# Substitutions in a minibinder against HU-beta

The target is the DNA-binding protein HU-beta from Enterobacterales.

Target sequence: MNKSQLINKISVDSCISKVAASRALNAMTASVIESLKNGDHVSLIGFGTFIVRIRTPRVVKNPQTGEKIFVKETKIPAFRAGRKLKNAVN

Starting binder sequence: MWERLLRIFRRAKRGEYERGRRLLRDFIEELERMPESEERIILLSLARQLLRTINVAADQDDPEEFFREESNRVYREFEEQWEFFRRYR

In silico complex, binder last:
């Protein structure tokens, strides 16, 4: 299922126009991006949670030179499936 | 400072989320007033990650399951970095 097919399904199932369904879907993804960008999460109970996972900054040694290197923090956007979603696919 | 964060971790693992949030906010504020160092940057990141994990857990169907699974990642990194600073300090 691609984006256009999903828009059509939302349109049919919610009894709204394709334009309204498209705007709603675009608003949803934009809101998730903005929330994660601001260091927050988006929780959809029973479905899952959009989160940012952090790889902690760390000090490591270069094994060849012995030089200490500071590795900066890395942010990784992720989705954690909720129980209902996990059960639906098993 | 590492031992203080360990004690907060232990409280949160026992389900003491509100106290854990309060202790983490106080810990973060103290770190923010300290001179910048690699150790401070790392502790601050770990404390903020733990606080976020507690806050996100509150929005889940099973907060304890969420916290356990997500906090284990943070705890592993905490142990690795604490061992580094004990070993090379």
């Amino acid at each position: 299922m691609n984006k256009s097919q999903l828009i059509n399904k939302i349109s049919v199932d919610s009894c709204i126009s394709k334009v309204a369904a498209s705007r709603a879907l675009n608003a949803m993804t934009a809101s998730v991006i903005e929330s994660l960008k601001n260091g927050d999460h988006v929780s959809l109970i029973g479905f899952g949670t959009f989160i940012v996972r952090i790889r902690t900054p760390r000090v490591v040694k270069n094994p060849q030179t012995g030089e200490k290197i500071f590795v900066k923090e890395t942010k990784i956007p992720a989705f954690r499936a909720g129980r209902k979603l996990k059960n639906a696919v098993n | 400072m590492w031992e203080r964060l360990l004690r907060i971790f232990r409280r949160a693992k026992r389900g003491e989320y509100e106290r854990g949030r309060r202790l983490l906010r106080d810990f973060i504020e103290e770190l923010e007033r300290m001179p910048e160092s690699e150790e401070r940057i790392i502790l601050l990141s770990l404390a903020r990650q733990l606080l976020r994990t507690i806050n996100v857990a509150a929005d889940q169907d099973d907060p304890e399951e969420f916290f356990r699974e997500e906090s284990n990642r943070v705890y592993r990194e905490f142990e690795e970095q604490w061992e580094f600073f004990r070993r090379y300090r």

All structures and binding outcomes here were predicted by computer, and none was measured in an experiment.

1. Compared with the starting binder, the design carrying E38->I, D59->M and R73->E ranked lower for predicted binding. On the binder's third helix, E38 had rested against target V59 and F70, while isoleucine reached only F70. D59 had hydrogen-bonded to target H41 and S43, and methionine kept neither bond. On the fourth helix, glutamate at 73 removed a positive charge near target R53 but also lost contact with it. The missing hydrogen bonds were a plausible cause, though the three effects could not be separated. The starting binder remained the working design.

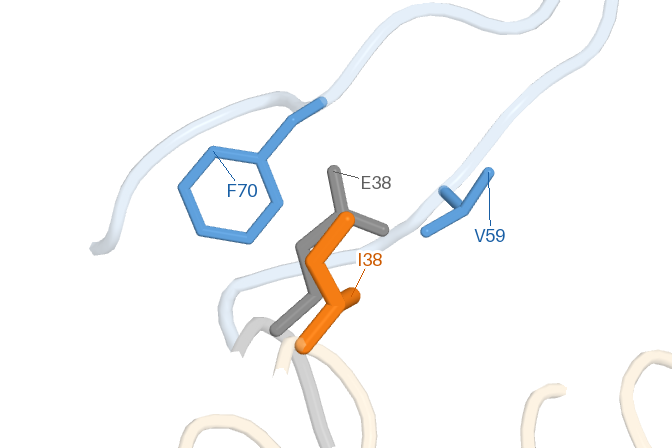
E38->I beside target V59 and F70, with the old side chain in gray, the new one in orange and target residues in blue. Each close-up shows one of several predicted models, with close polar atoms joined by dashes; the text goes by what most predictions agree on, which may be fewer bonds.

2. With F66->W in place, the binder roughly matched the working design in predicted binding. Phenylalanine on the fourth helix had leaned on target R80. The larger tryptophan also reached target T49 and I51, and its backbone hydrogen-bonded to R80, but binder D62 lost its salt bridge to target R83. Gain and loss may have cancelled, and the substitution was not kept.

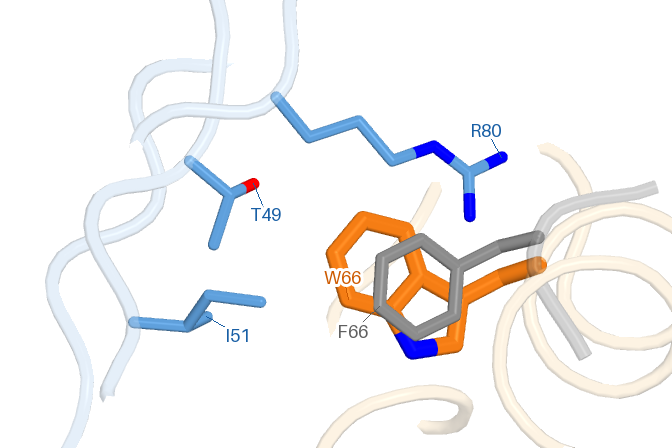
F66->W with target T49, I51 and R80.

3. The next design combined R52->Y, D59->S and F78->Y, and the predicted verdict was stabilizing for binding. R52, on the third helix, had only grazed the target. Tyrosine settled against target G39, D40 and I51 and hydrogen-bonded to the backbone of D40 and V52, a good use of a flat ring with a polar tip. Serine at 59 still bonded to target H41 and S43, and binder V56 gained contact with target I51. Position 78 made no lasting contact in either form. Y52 looked the likeliest contributor, although it was not tested alone. All three were carried into the working design.

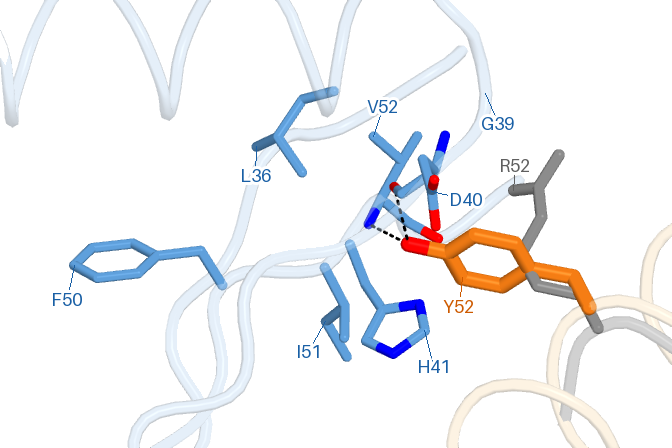
R52->Y with target L36, G39, D40, H41, F50, I51 and V52.

4. Modelled next was L6->A, which appeared to leave binding about the same. This position lay on the first helix, where neither side chain engaged the target. Elsewhere, binder F84 picked up a contact with target K68 without evident benefit. The working design kept L6.

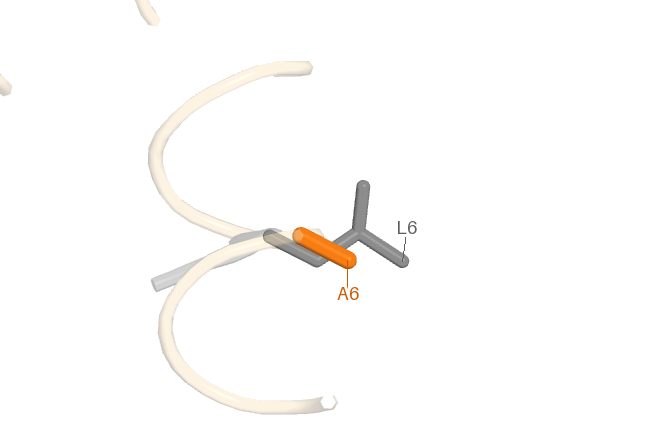
L6->A, with no target residue close enough to be drawn.

5. In the design with I41->E, Y52->T and Q60->D, the predicted interaction was weakened. Threonine at 52 retained none of the tyrosine's packing or backbone bonds, probably because it was too short to reach. In the loop after the third helix, Q60 had hydrogen-bonded to target S43 and T49, whereas aspartate just brushed T49. At 41, glutamate held on to target F70 but let go of P57. The binder's V56 also lost target I51, and its S59 lost a bond to target S43. Damage around 52 and 60 was a reasonable explanation, and the design was set aside.

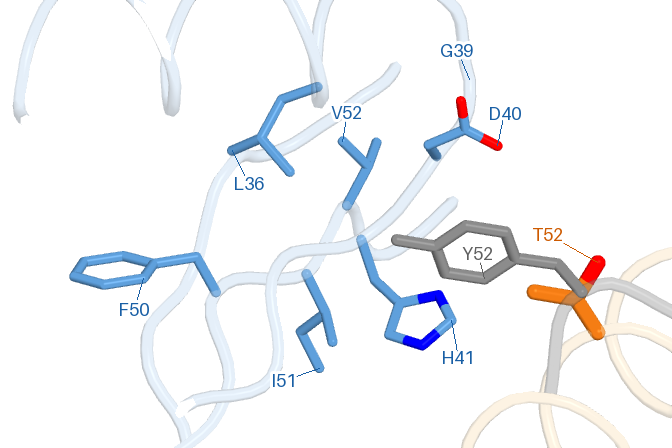
Y52->T with target L36, G39, D40, H41, F50, I51 and V52.

6. Set against the working design, V56->L ranked lower for predicted binding. Leucine touched the same target residues as valine, H41 and I51. One helical turn away, however, binder Y52 lost its packing and backbone hydrogen bond with target D40, and binder I41 also parted from target F70. The extra bulk may have nudged the third helix out of its best position, so valine stayed.

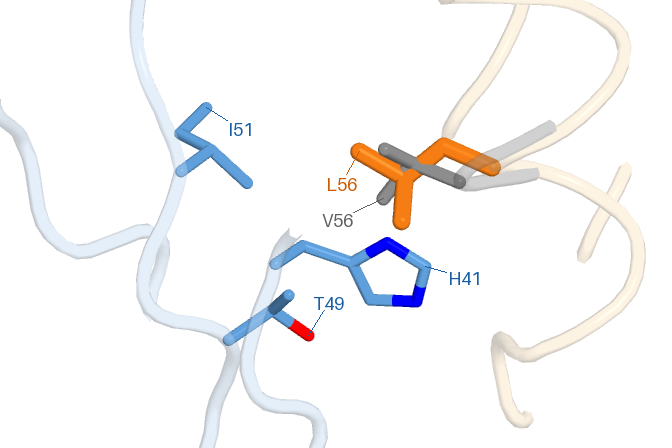
V56->L with target H41, T49 and I51.

7. With D61->N, R73->E and Q81->D in place, the binder was predicted to underperform the working design. Q81, on the fourth helix, had lain against target R58 and hydrogen-bonded to the backbone of target V59. Aspartate traded these for a salt bridge to R58 and a bond to target T56, while binder Q49 lost its own bond to T56. Glutamate at 73 touched target R53 but gave up arginine's bond to the backbone of target I54. N61, in the loop, moved against target I45. Adding acids opposite a basic surface evidently did not guarantee a gain, and none of the three was kept.

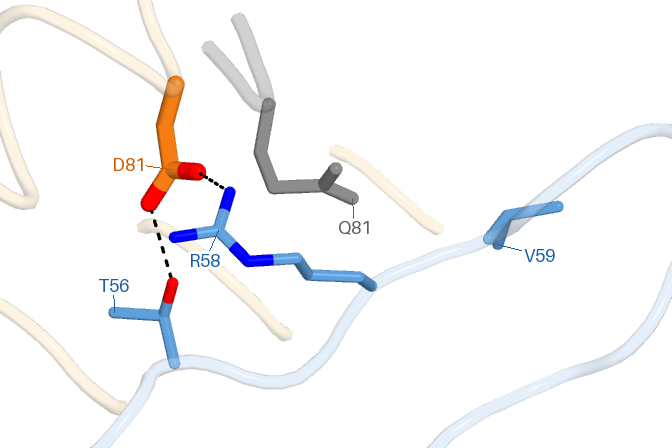
Q81->D with target T56, R58 and V59.

8. For V74->A, the computed verdict was stabilizing for binding. Neither residue at this fourth-helix position made a persistent target contact. Nearby, though, binder E69 came to rest on target R80 and binder E77 formed a salt bridge with target R55, while binder Q60 lost its bond to target S43. Alanine is small and favors helices, so it may have helped this helix seat itself, an indirect effect that the contacts could not confirm. A74 joined the working design.

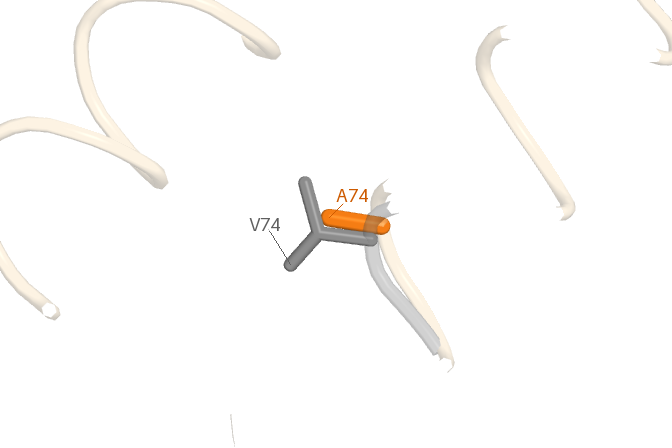
V74->A, with no target residue near enough to be shown.

9. This design modelled E70->D, which appeared to impair binding severely. Glutamate on the fourth helix had formed salt bridges with target R53 and R80 and also packed against R80. Aspartate, one carbon shorter, kept both bridges but not the packing. Binder E77 also lost its bridge to target R55, along with its packing and backbone bond at target T56. Reach therefore seemed to matter as well as charge, perhaps because the shorter acid shifted the helix. E70 was retained.

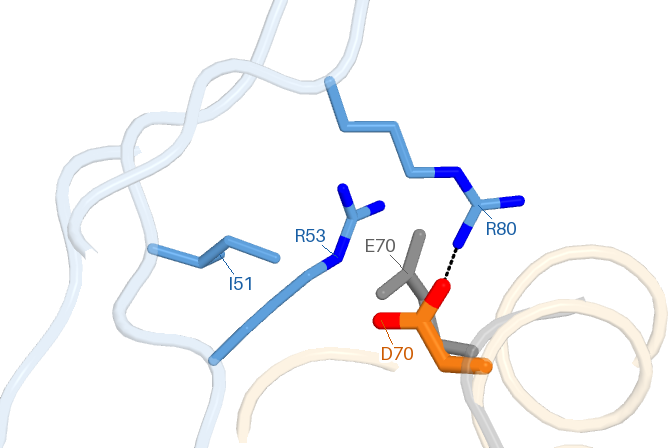
E70->D with target I51, R53 and R80.

10. In the design with E38->Q, E65->L and R73->T, the interaction was predicted to weaken. Glutamine at 38 preserved the contacts with target V59 and F70. Leucine at 65, on the fourth helix, could not replace glutamate's salt bridge to target R83. Threonine at 73 removed a nearby like charge but made no stable contact, and binder Y88 came away from target K61. The lost bridge was one possible cause among these, and the working design stood.

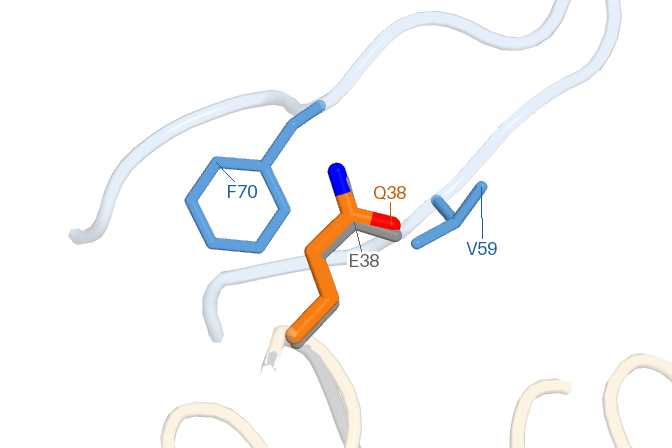
E38->Q with target V59 and F70.

11. Next to the working design, the combination of D61->E, F84->Y and F85->Y ranked lower for predicted binding. The longer acid at 61 reached target I45. Near the end of the fourth helix, tyrosine at 84 kept target V59 but lost K68, while position 85 only skimmed V59 with either ring. Binder I42 lost contact with target R58, and the contacts gained by binder E69 and E77 in design 8 disappeared. The losses were too scattered to assign to one substitution, and all three were dropped.

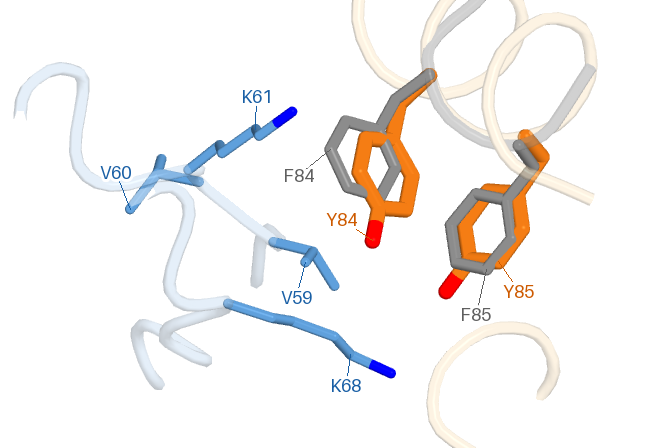
F84->Y and F85->Y with target V59, V60, K61 and K68.

12. With only E38->Q in place, the binder about equalled the working design in predicted binding. The two side chains are similar in size and both lay against target V59 and F70, suggesting that charge mattered little here. It also pointed to the substitutions at 65 and 73 as the source of the decline in design 10. The working design was unchanged.

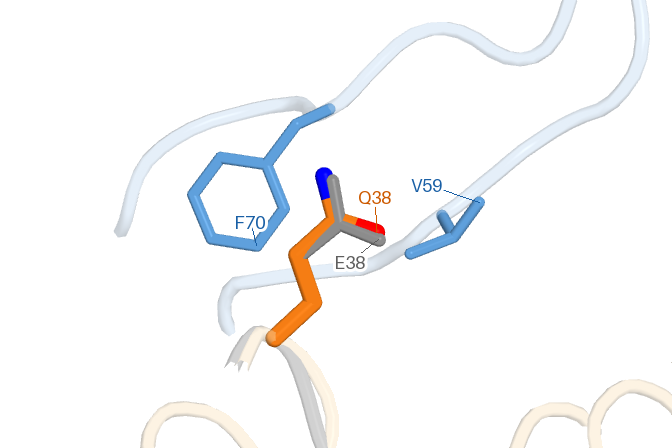
E38->Q as a single substitution, with target V59 and F70.

13. The substitutions I42->A, Q49->L and E77->M were together predicted to be strongly destabilizing for binding. I42, on the third helix, had nestled against target P57, R58 and F70, and alanine scarcely reached P57. Leucine at 49 touched target I54 and T56 but could not supply glutamine's hydrogen bond to T56. Methionine at 77 lay against target R55, losing both the salt bridge to it and the hydrogen bonds to T56. Binder E38 and I41 also lost target F70. Stripping packing and polar anchors from one region probably explained the drop, and the design was discarded.

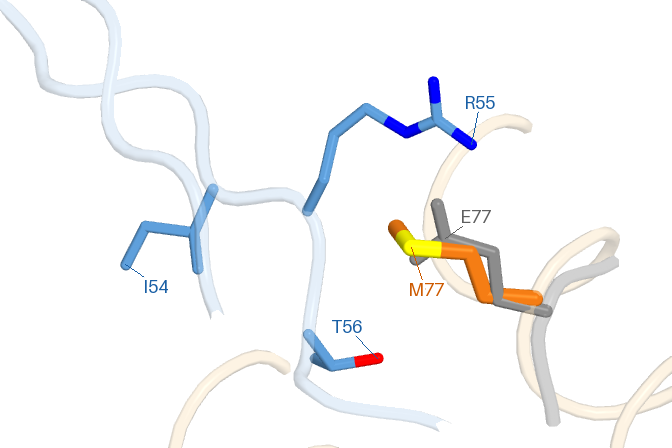
E77->M with target I54, R55 and T56.

14. Modelled on its own, F84->Y appeared to impair binding. As in design 11, the ring stayed on target V59 but left K68, binder E69 no longer packed against target R80, and binder E77 lost its bridge to target R55. The added hydroxyl was thus enough to reproduce much of that pattern, possibly by shifting the fourth helix. F84 stayed.

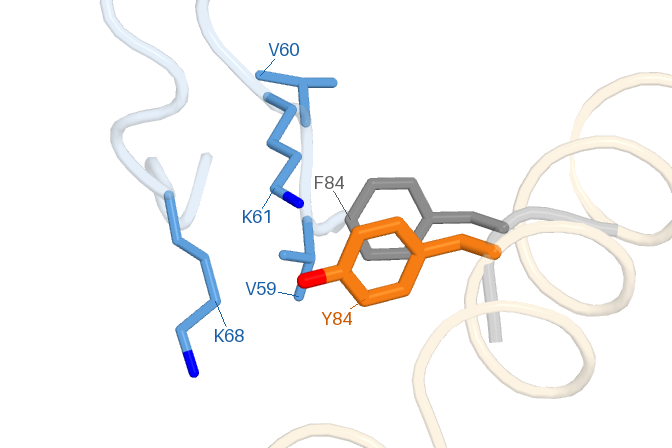
F84->Y with target V59, V60, K61 and K68.

15. In the design with S45->T, E70->D and R73->M, the predicted interaction was greatly weakened. Threonine at 45, on the third helix, still touched target P57 but lost serine's hydrogen bond to target E73. Aspartate at 70 again kept its salt bridges without packing on target R80, and methionine at 73 found no steady partner. Binder Q49 also lost its bond to target T56. Since E70->D alone had caused a large drop, it could account for this one, leaving the other two effects uncertain. None was adopted.

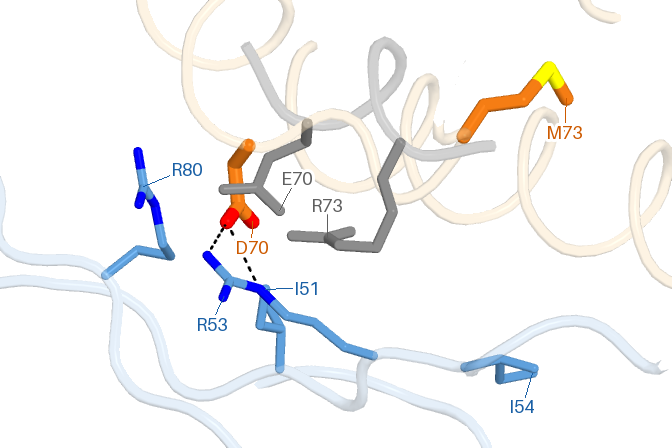
E70->D and R73->M with target I51, R53, I54 and R80.

16. Compared with the working design, the binder carrying E38->Q, I41->E and T53->L ranked higher for predicted binding. Q38 kept target V59 and F70, E41 kept F70 but lost P57, and third-helix position 53 had no steady target contact either way. Binder E77 even lost its bridge to target R55, so the contacts did not explain the gain. E38->Q had been neutral alone, which hinted at the other two. Glutamate may suit the positively charged target, and leucine favors helices more than threonine does. All three were kept.

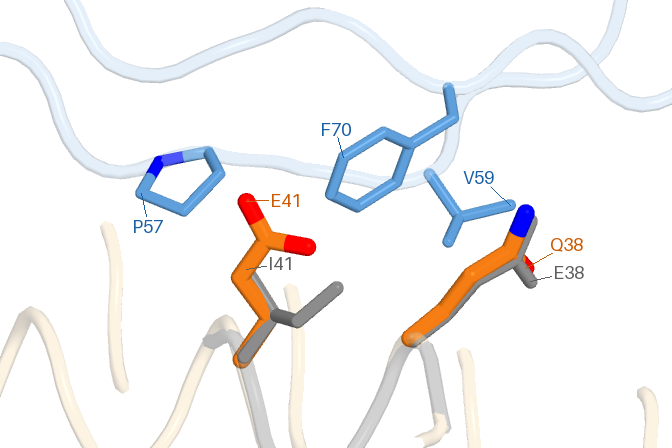
E38->Q and I41->E with target P57, V59 and F70.

Design 16 was the best overall, with a confidently modelled interface and far better predicted binding than the start. It carried E38->Q, I41->E, R52->Y, T53->L, D59->S, V74->A and F78->Y.

Final binder sequence: MWERLLRIFRRAKRGEYERGRRLLRDFIEELERMPESQEREILLSLARQLLYLINVAASQDDPEEFFREESNRAYREYEEQWEFFRRYR

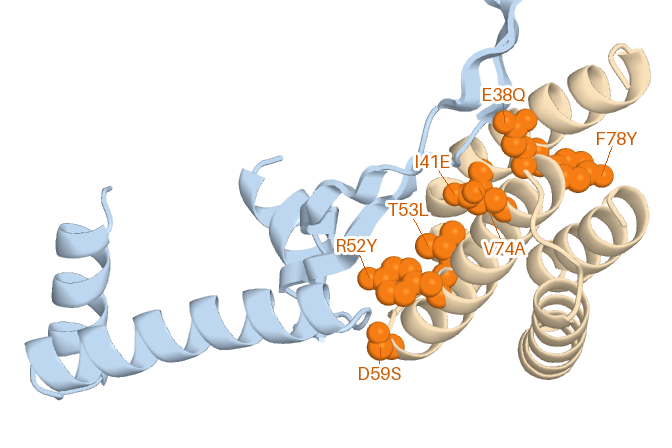
The final complex, with the target in pale blue, the binder in pale orange and side chains that differ from the start as orange spheres.

The predictions favored a binder that laid its third and fourth helices along the target's strands and loops. On the third helix, that meant tyrosine at 52 to reach the backbone of target D40 and V52, a compact valine at 56, and a small polar residue at 59 for target H41 and S43. On the fourth, it meant a full-length glutamate at 70 for target R53 and R80, alanine at 74, and phenylalanine at 84 against target V59 and K68. Evidence from combined substitutions also favored hydrophobic bulk at binder 42 and hydrogen bonding to target T56 from binder Q49 and E77.

The clearest things to avoid in these predictions were shortening binder E70, enlarging V56 and adding a hydroxyl to F84. Swapping polar anchors for hydrophobic residues also went with weaker predicted binding, as did every replacement of binder R73, though these were never tested alone. Keeping side-chain reach and hydrogen-bond partners appeared to serve this target better than simply adding bulk or opposite charge.